Fitting a small helical binder to a greasy surface

A protein surface rich in leucine and isoleucine poses an awkward chemical problem. Burying such side chains is favorable, but they offer little sense of direction, so a binder must match their shape while also satisfying the polar groups nearby. The target here was such a case, an AMP-dependent synthetase/ligase domain-containing protein from Lachnospiraceae, possibly just one domain of it.

Target sequence: MVRKKIGVVMETIQEKIEKSFKENSPRIAIKKGEKNTTYSELYNEVKILSFNISNVWPEQRKYLLVWCDEIENTIKALLACLLSNNIAIPISKDYTEERIQHLQETYTIDGILVDRDKKMVLKILDF

Starting minibinder, 63 residues: TLRDALEKDPIVSLLELNQVLAKKMGFEKQAEVQEKIVDASENNVDSFEAFRDAVVDFLEEEE

All structures and changes in binding came from computer prediction, and none was measured at the bench. Each design below was made from the running best and compared with it. Edits always refer to the binder, which began without a reliably placed pose on the target.

The first design combined Asp9Leu, Ile11Val and Asp39Ser, and predicted binding was reduced. It removed acids from a loop and helix 3 and shortened a hydrophobic side chain in helix 2. With no trustworthy pose before or after, contacts could not explain the drop.

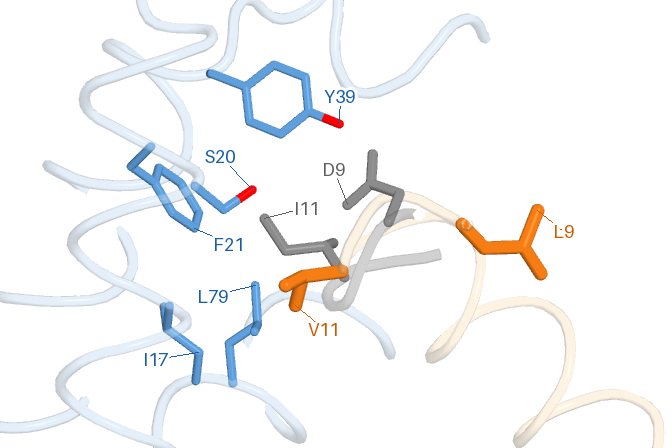
Ile11Val and Asp9Leu with target Ile17, Ser20, Phe21, Tyr39 and Leu79; in the close-ups, old side chains are gray, new ones orange and target residues blue. Throughout, dashed lines are the polar contacts of just the one model drawn; the text goes by what most predictions agree on, which may be fewer bonds.

Glu28Asp, Glu35Ile and Phe48Trp together also reduced predicted binding. Helix 3 had one acid shortened and another made hydrophobic, while helix 4 gained a larger ring. The binder's placement stayed uncertain.

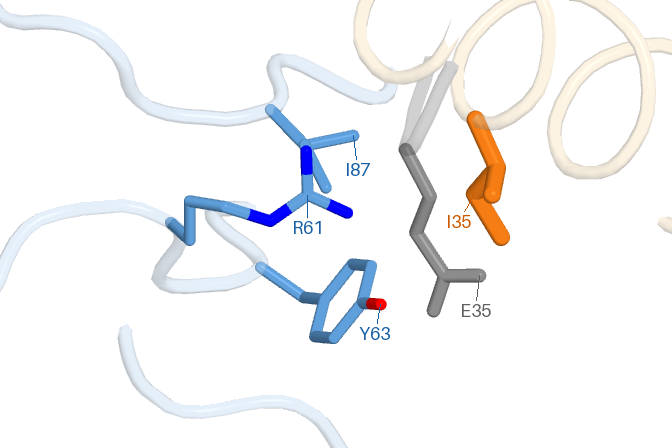
Glu35Ile with target Arg61, Tyr63 and Ile87.

With Gln30Asn, Glu42Gln and Asn44Phe, predicted binding fell. These edits shortened an amide and neutralized an acid in helix 3, and put an aromatic ring in the following loop. No dependable interface emerged to show which mattered.

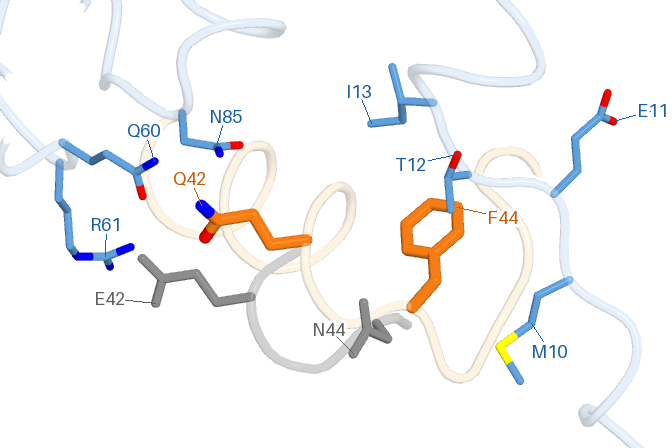
Glu42Gln and Asn44Phe with target residues including Met10, Thr12, Arg61 and Asn85.

Next came Glu28Arg, Glu42Asp and Phe48Tyr, which left predicted binding essentially unchanged. A charge reversal and a shorter acid in helix 3, plus a hydroxyl on the helix 4 ring, did not settle the pose. The starting binder remained the running best.

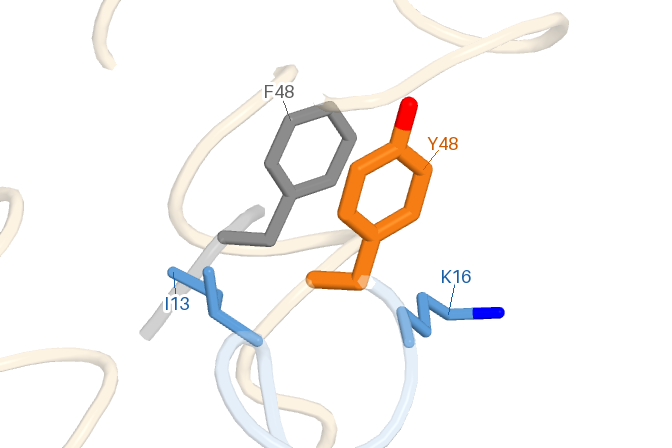
Phe48Tyr with target Ile13 and Lys16.

Pairing Gln30Glu with Phe48Leu reduced predicted binding. One edit added a negative charge to helix 3 and the other took the ring out of helix 4, but the model was too unsure of the complex to suggest a cause.

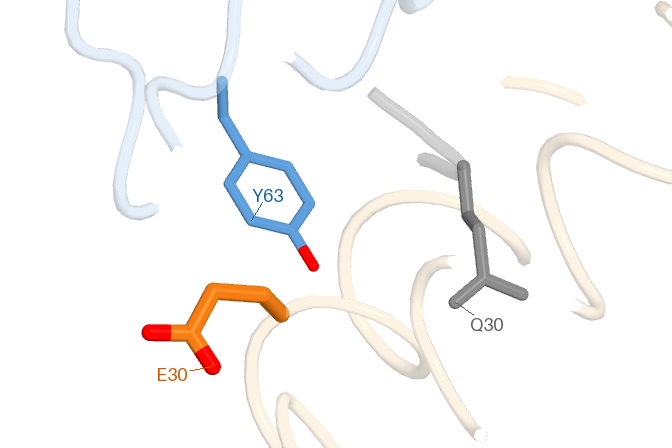
Gln30Glu with target Tyr63, the old binder superimposed on the new pose.

For Ile11Arg, Asn18Asp and Val45Ala, the outcome was again reduced predicted binding. Helix 2 acquired charges, one in place of a hydrophobic side chain, and a loop valine was trimmed. There were still no reliable contacts to interpret.

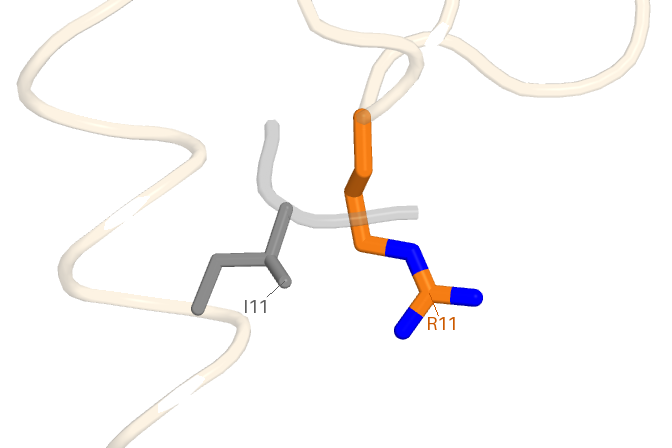
Ile11Arg, the old binder superimposed on the new pose, with no target residue near enough to draw.

Ala22Ser, Phe27Gln and Asp46Ala lowered predicted binding as well. Helices 2 and 3 became more polar and a loop lost an acid, while the binder's position remained unresolved.

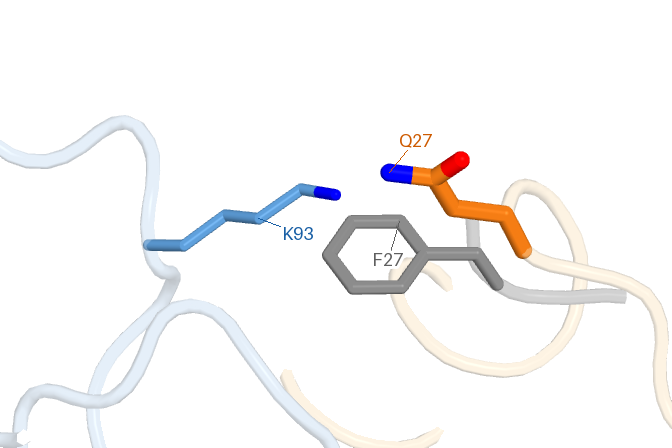
Phe27Gln with target Lys93, the old binder superimposed on the new pose.

The following design carried Phe27Leu and Ile37Lys, and its predicted binding was reduced. Both edits lay in helix 3, where a ring became aliphatic and a hydrophobic residue became charged. Lacking a credible pose, the design offered no structural explanation.

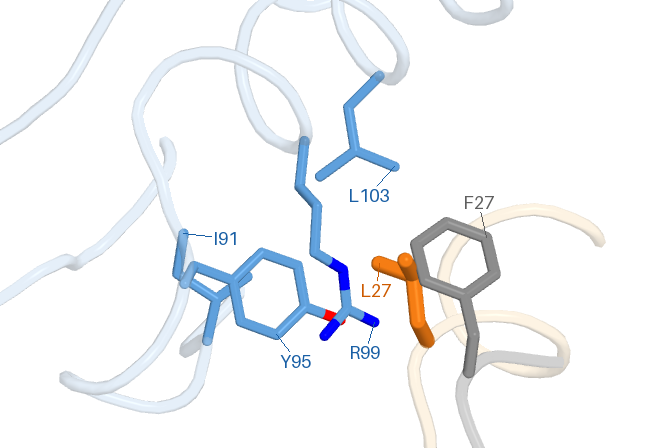
Phe27Leu with target Ile91, Tyr95, Arg99 and Leu103, the old binder superimposed on the new pose.

When Asp9Tyr was combined with Leu15Phe, predicted binding declined. Aromatic rings in the loop and in helix 2 added surface that could in principle be buried, yet the binder found no definite place on the target.

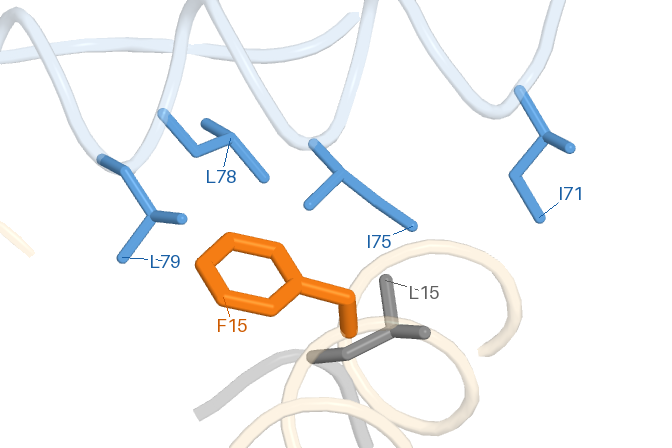
Leu15Phe with target Ile71, Ile75, Leu78 and Leu79.

Leu14Tyr and Val38Arg came next, and predicted binding improved. The binder now had an interpretable pose. Tyr14, in helix 2, lay against the target's helical residues Ile13, Ile17, Leu78, Leu79 and Leu82. Arg38, in helix 3, rested on target Arg61, Leu82 and Ile87. It hydrogen bonded to Arg61 through its own backbone and also to the backbone of target Asn86.

A broad ring plausibly suited that hydrophobic patch, while arginine's long stem and polar tip could serve both the greasy surface and the adjoining loop. The edits arrived together, so neither could take sole credit. Both were carried forward in the new running best.

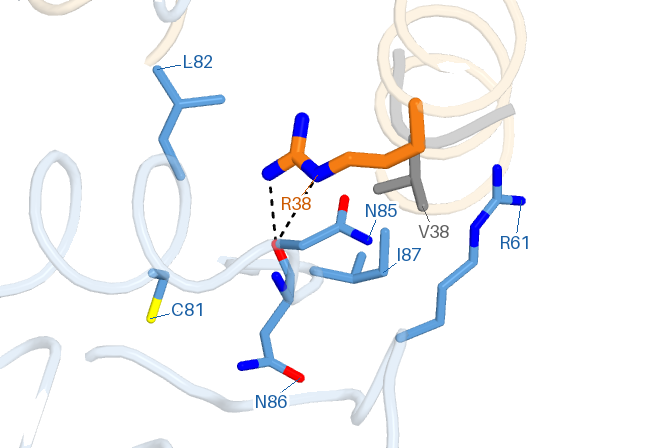
Val38Arg with target Arg61, Cys81, Leu82, Asn85, Asn86 and Ile87.

On that background, Asp39Ser and Val56Leu reduced predicted binding. Binder Asp39 had formed a salt bridge with target Arg61, whereas Val56, in helix 4, had made no consistent contact. Afterward the pose was uncertain again. Losing the charge pair was a reasonable suspect, though the larger leucine might also have disturbed the binder's own packing.

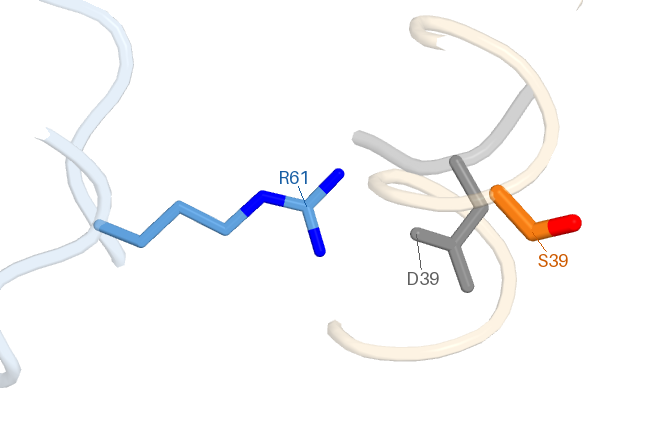
Asp39Ser with target Arg61, the variant superimposed on the earlier design's pose.

With Asp9Val and Gln30Tyr, predicted binding was sharply reduced. The binder's Asp9 had hydrogen bonded to target Ser20, and its Gln30 had leaned on target Ile89. Valine's side chain cannot make that bond, and tyrosine may have been too bulky beside the target's strand. The variant had no reliable pose to test either idea against.

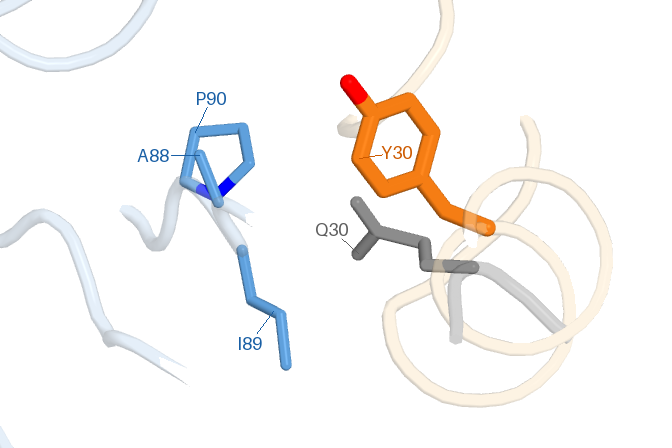
Gln30Tyr with target Ala88, Ile89 and Pro90.

Phe27Ile, Gln34Ala and Arg38Gln, all in helix 3, left predicted binding about where it was. Phe27 had covered target Leu65, Ile89, Tyr107 and Ile109; isoleucine kept Ile89 and Tyr107 and reached Leu103. Gln34 had packed against target Ile87, while alanine only grazed it and Ala88. Gln38 gave up arginine's contacts with target Arg61 but lay along Leu82, Asn85, Asn86 and Ile87, hydrogen bonding to the Leu82 backbone.

Elsewhere, binder Tyr14 gained a hydrogen bond to the target's Leu78 backbone, while binder Glu35 lost its salt bridge to Arg61 and binder Ser41 left target Thr12. Gains and losses may have balanced, and arginine did not appear indispensable at position 38. The edits were not kept.

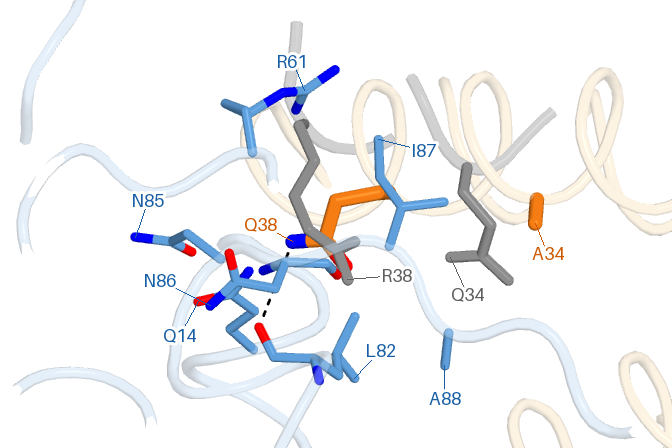
Arg38Gln and Gln34Ala with target residues including Arg61, Leu82, Asn86 and Ile87.

The combination of Leu6Phe, Asp9Asn and Glu28Lys greatly improved predicted binding. Leu6, in helix 1, had made no lasting contact, but phenylalanine reached target Ile13 and Lys16. In the loop, Asn9 hydrogen bonded to target Tyr39, where aspartate had bonded to Ser20. Lys28 merely brushed target Tyr107, against which the glutamate had packed.

The wider interface shifted too. Binder Glu7 formed a salt bridge with target Lys16, Glu35 settled on target Tyr63, and Ile37 met target Ile13. Binder Tyr14 let go of Ile13 and Leu78, and Ser47 lost a hydrogen bond to the Ile13 backbone. Drawing helix 1 into the interface seemed a likely benefit, although no edit was tested alone. All three entered the running best.

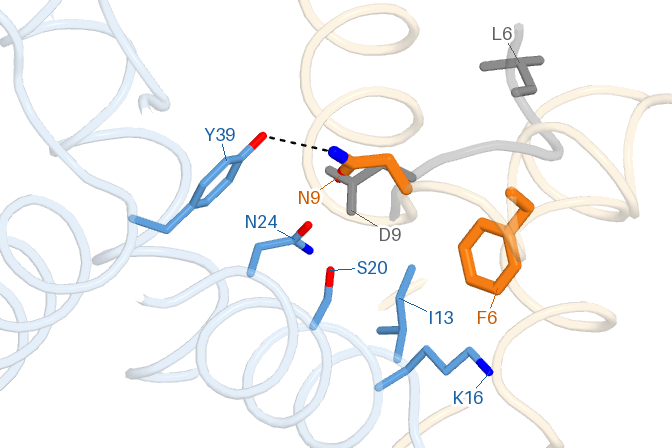
Asp9Asn and Leu6Phe with target Ile13, Lys16, Ser20, Asn24 and Tyr39.

Gln34Met, Asn44Ser and Val45Ala produced a large reduction in predicted binding. Methionine only skimmed target Ile87 and Ala88, where glutamine had packed on Ile87. The loop positions 44 and 45 touched the target's N-terminal stretch lightly both before and after. Further off, binder Phe6 and Ile37 lost target Ile13, and Tyr14 moved from Ile17 to Leu78, while Pro10 picked up Ile17. Alanine at 34 had loosened the same Ile87 contact in a design with no net predicted loss, so the broader rearrangement may have mattered more.

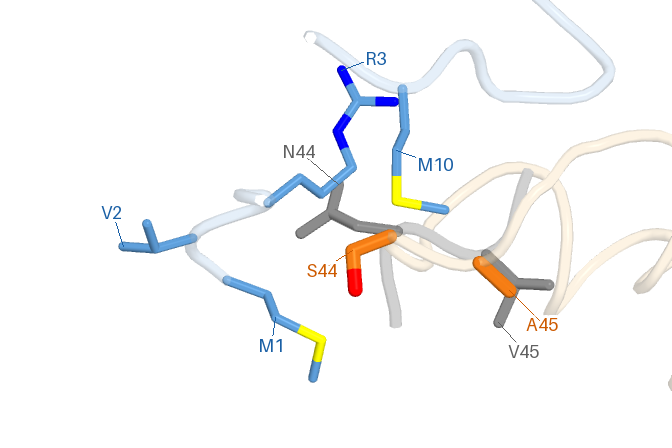
Asn44Ser and Val45Ala with target Met1, Val2, Arg3 and Met10.

Under Glu42Gly and Asp46Glu, predicted binding dropped steeply. Binder Glu42 had made a salt bridge with target Arg61 and a hydrogen bond with Asn85, and glycine kept neither. Position 46 went from grazing target Met10 and Glu11 to a backbone hydrogen bond with Ile13. Binder Tyr14 and Gln30 gained bonds to the target's backbone, but Phe6 left Ile13 and Lys16, and Asn9 left Tyr39. The new bonds apparently could not compensate, and glycine may also have loosened the end of helix 3.

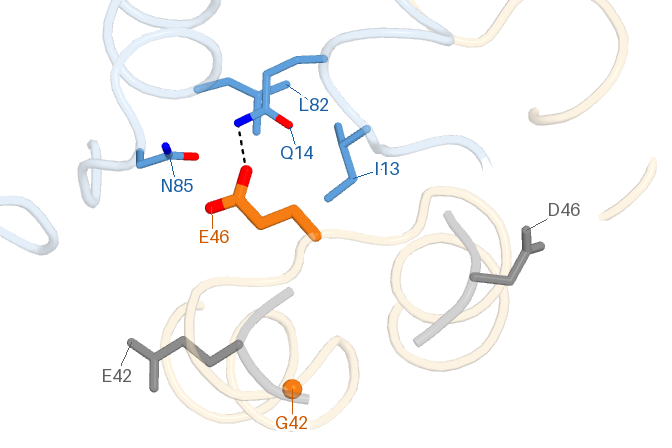
Asp46Glu and Glu42Gly with target Ile13, Gln14, Leu82 and Asn85, the old binder superimposed on the new pose.

Glu42Gly with Asn44Ser likewise left predicted binding much reduced. The links to target Arg61 and Asn85 vanished, Gly42 only brushed target Arg3, and Ser44 lost asparagine's light touch on target Val2 and Met10. Binder Ala22 and Phe27 gained target Pro90 and Tyr63, respectively, but Phe6 lost Ile13, and Ser47 lost Glu11 and Lys16. Both Glu42Gly designs fared badly, which pointed to the glutamate's value without isolating it, especially as Asn44Ser had also appeared in another large predicted loss.

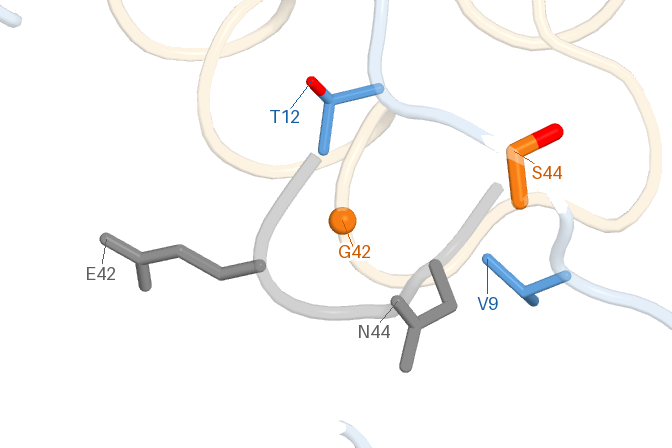
Glu42Gly and Asn44Ser with target Val9 and Thr12, the old binder superimposed on the new pose.

The best design overall carried Leu6Phe, Asp9Asn, Leu14Tyr, Glu28Lys and Val38Arg. Its interface was confidently modelled, and its predicted binding was far better than that of the starting binder.

Final sequence: TLRDAFEKNPIVSYLELNQVLAKKMGFKKQAEVQEKIRDASENNVDSFEAFRDAVVDFLEEEE

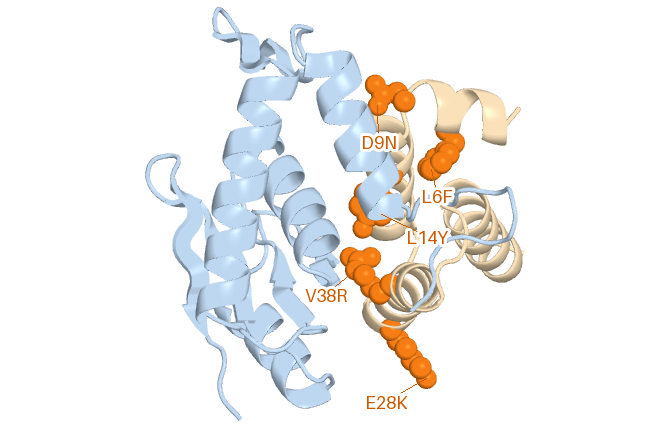
The whole final complex, with the target pale blue, the binder pale orange and side chains that differ from the start as orange spheres.

For this target, the predictions favor a hydrophobic core of contacts with well-matched polar edges. Binder Ile11, Tyr14 and Leu15 together cover the helical patch around target Ile17, Phe21, Leu78, Leu79 and Leu82, while Phe6 and Ile37 meet Ile13. Position 27 suits a hydrophobic side chain facing target Ile89 and Tyr107, and position 38 a long, polar-tipped one that can lie on Leu82 and Ile87 and bond to nearby backbone.

At the edges, the models favor acids at binder positions 39 and 42 for target Arg61, an acid at 7 for Lys16, and a hydrogen-bonding side chain at 9. With the caveat that edits always came in groups, they argue against removing the acids at 39 and 42, making position 9 hydrophobic, crowding position 30 with a ring, or assuming that the lightly touching loop at 44 to 46 is free to change.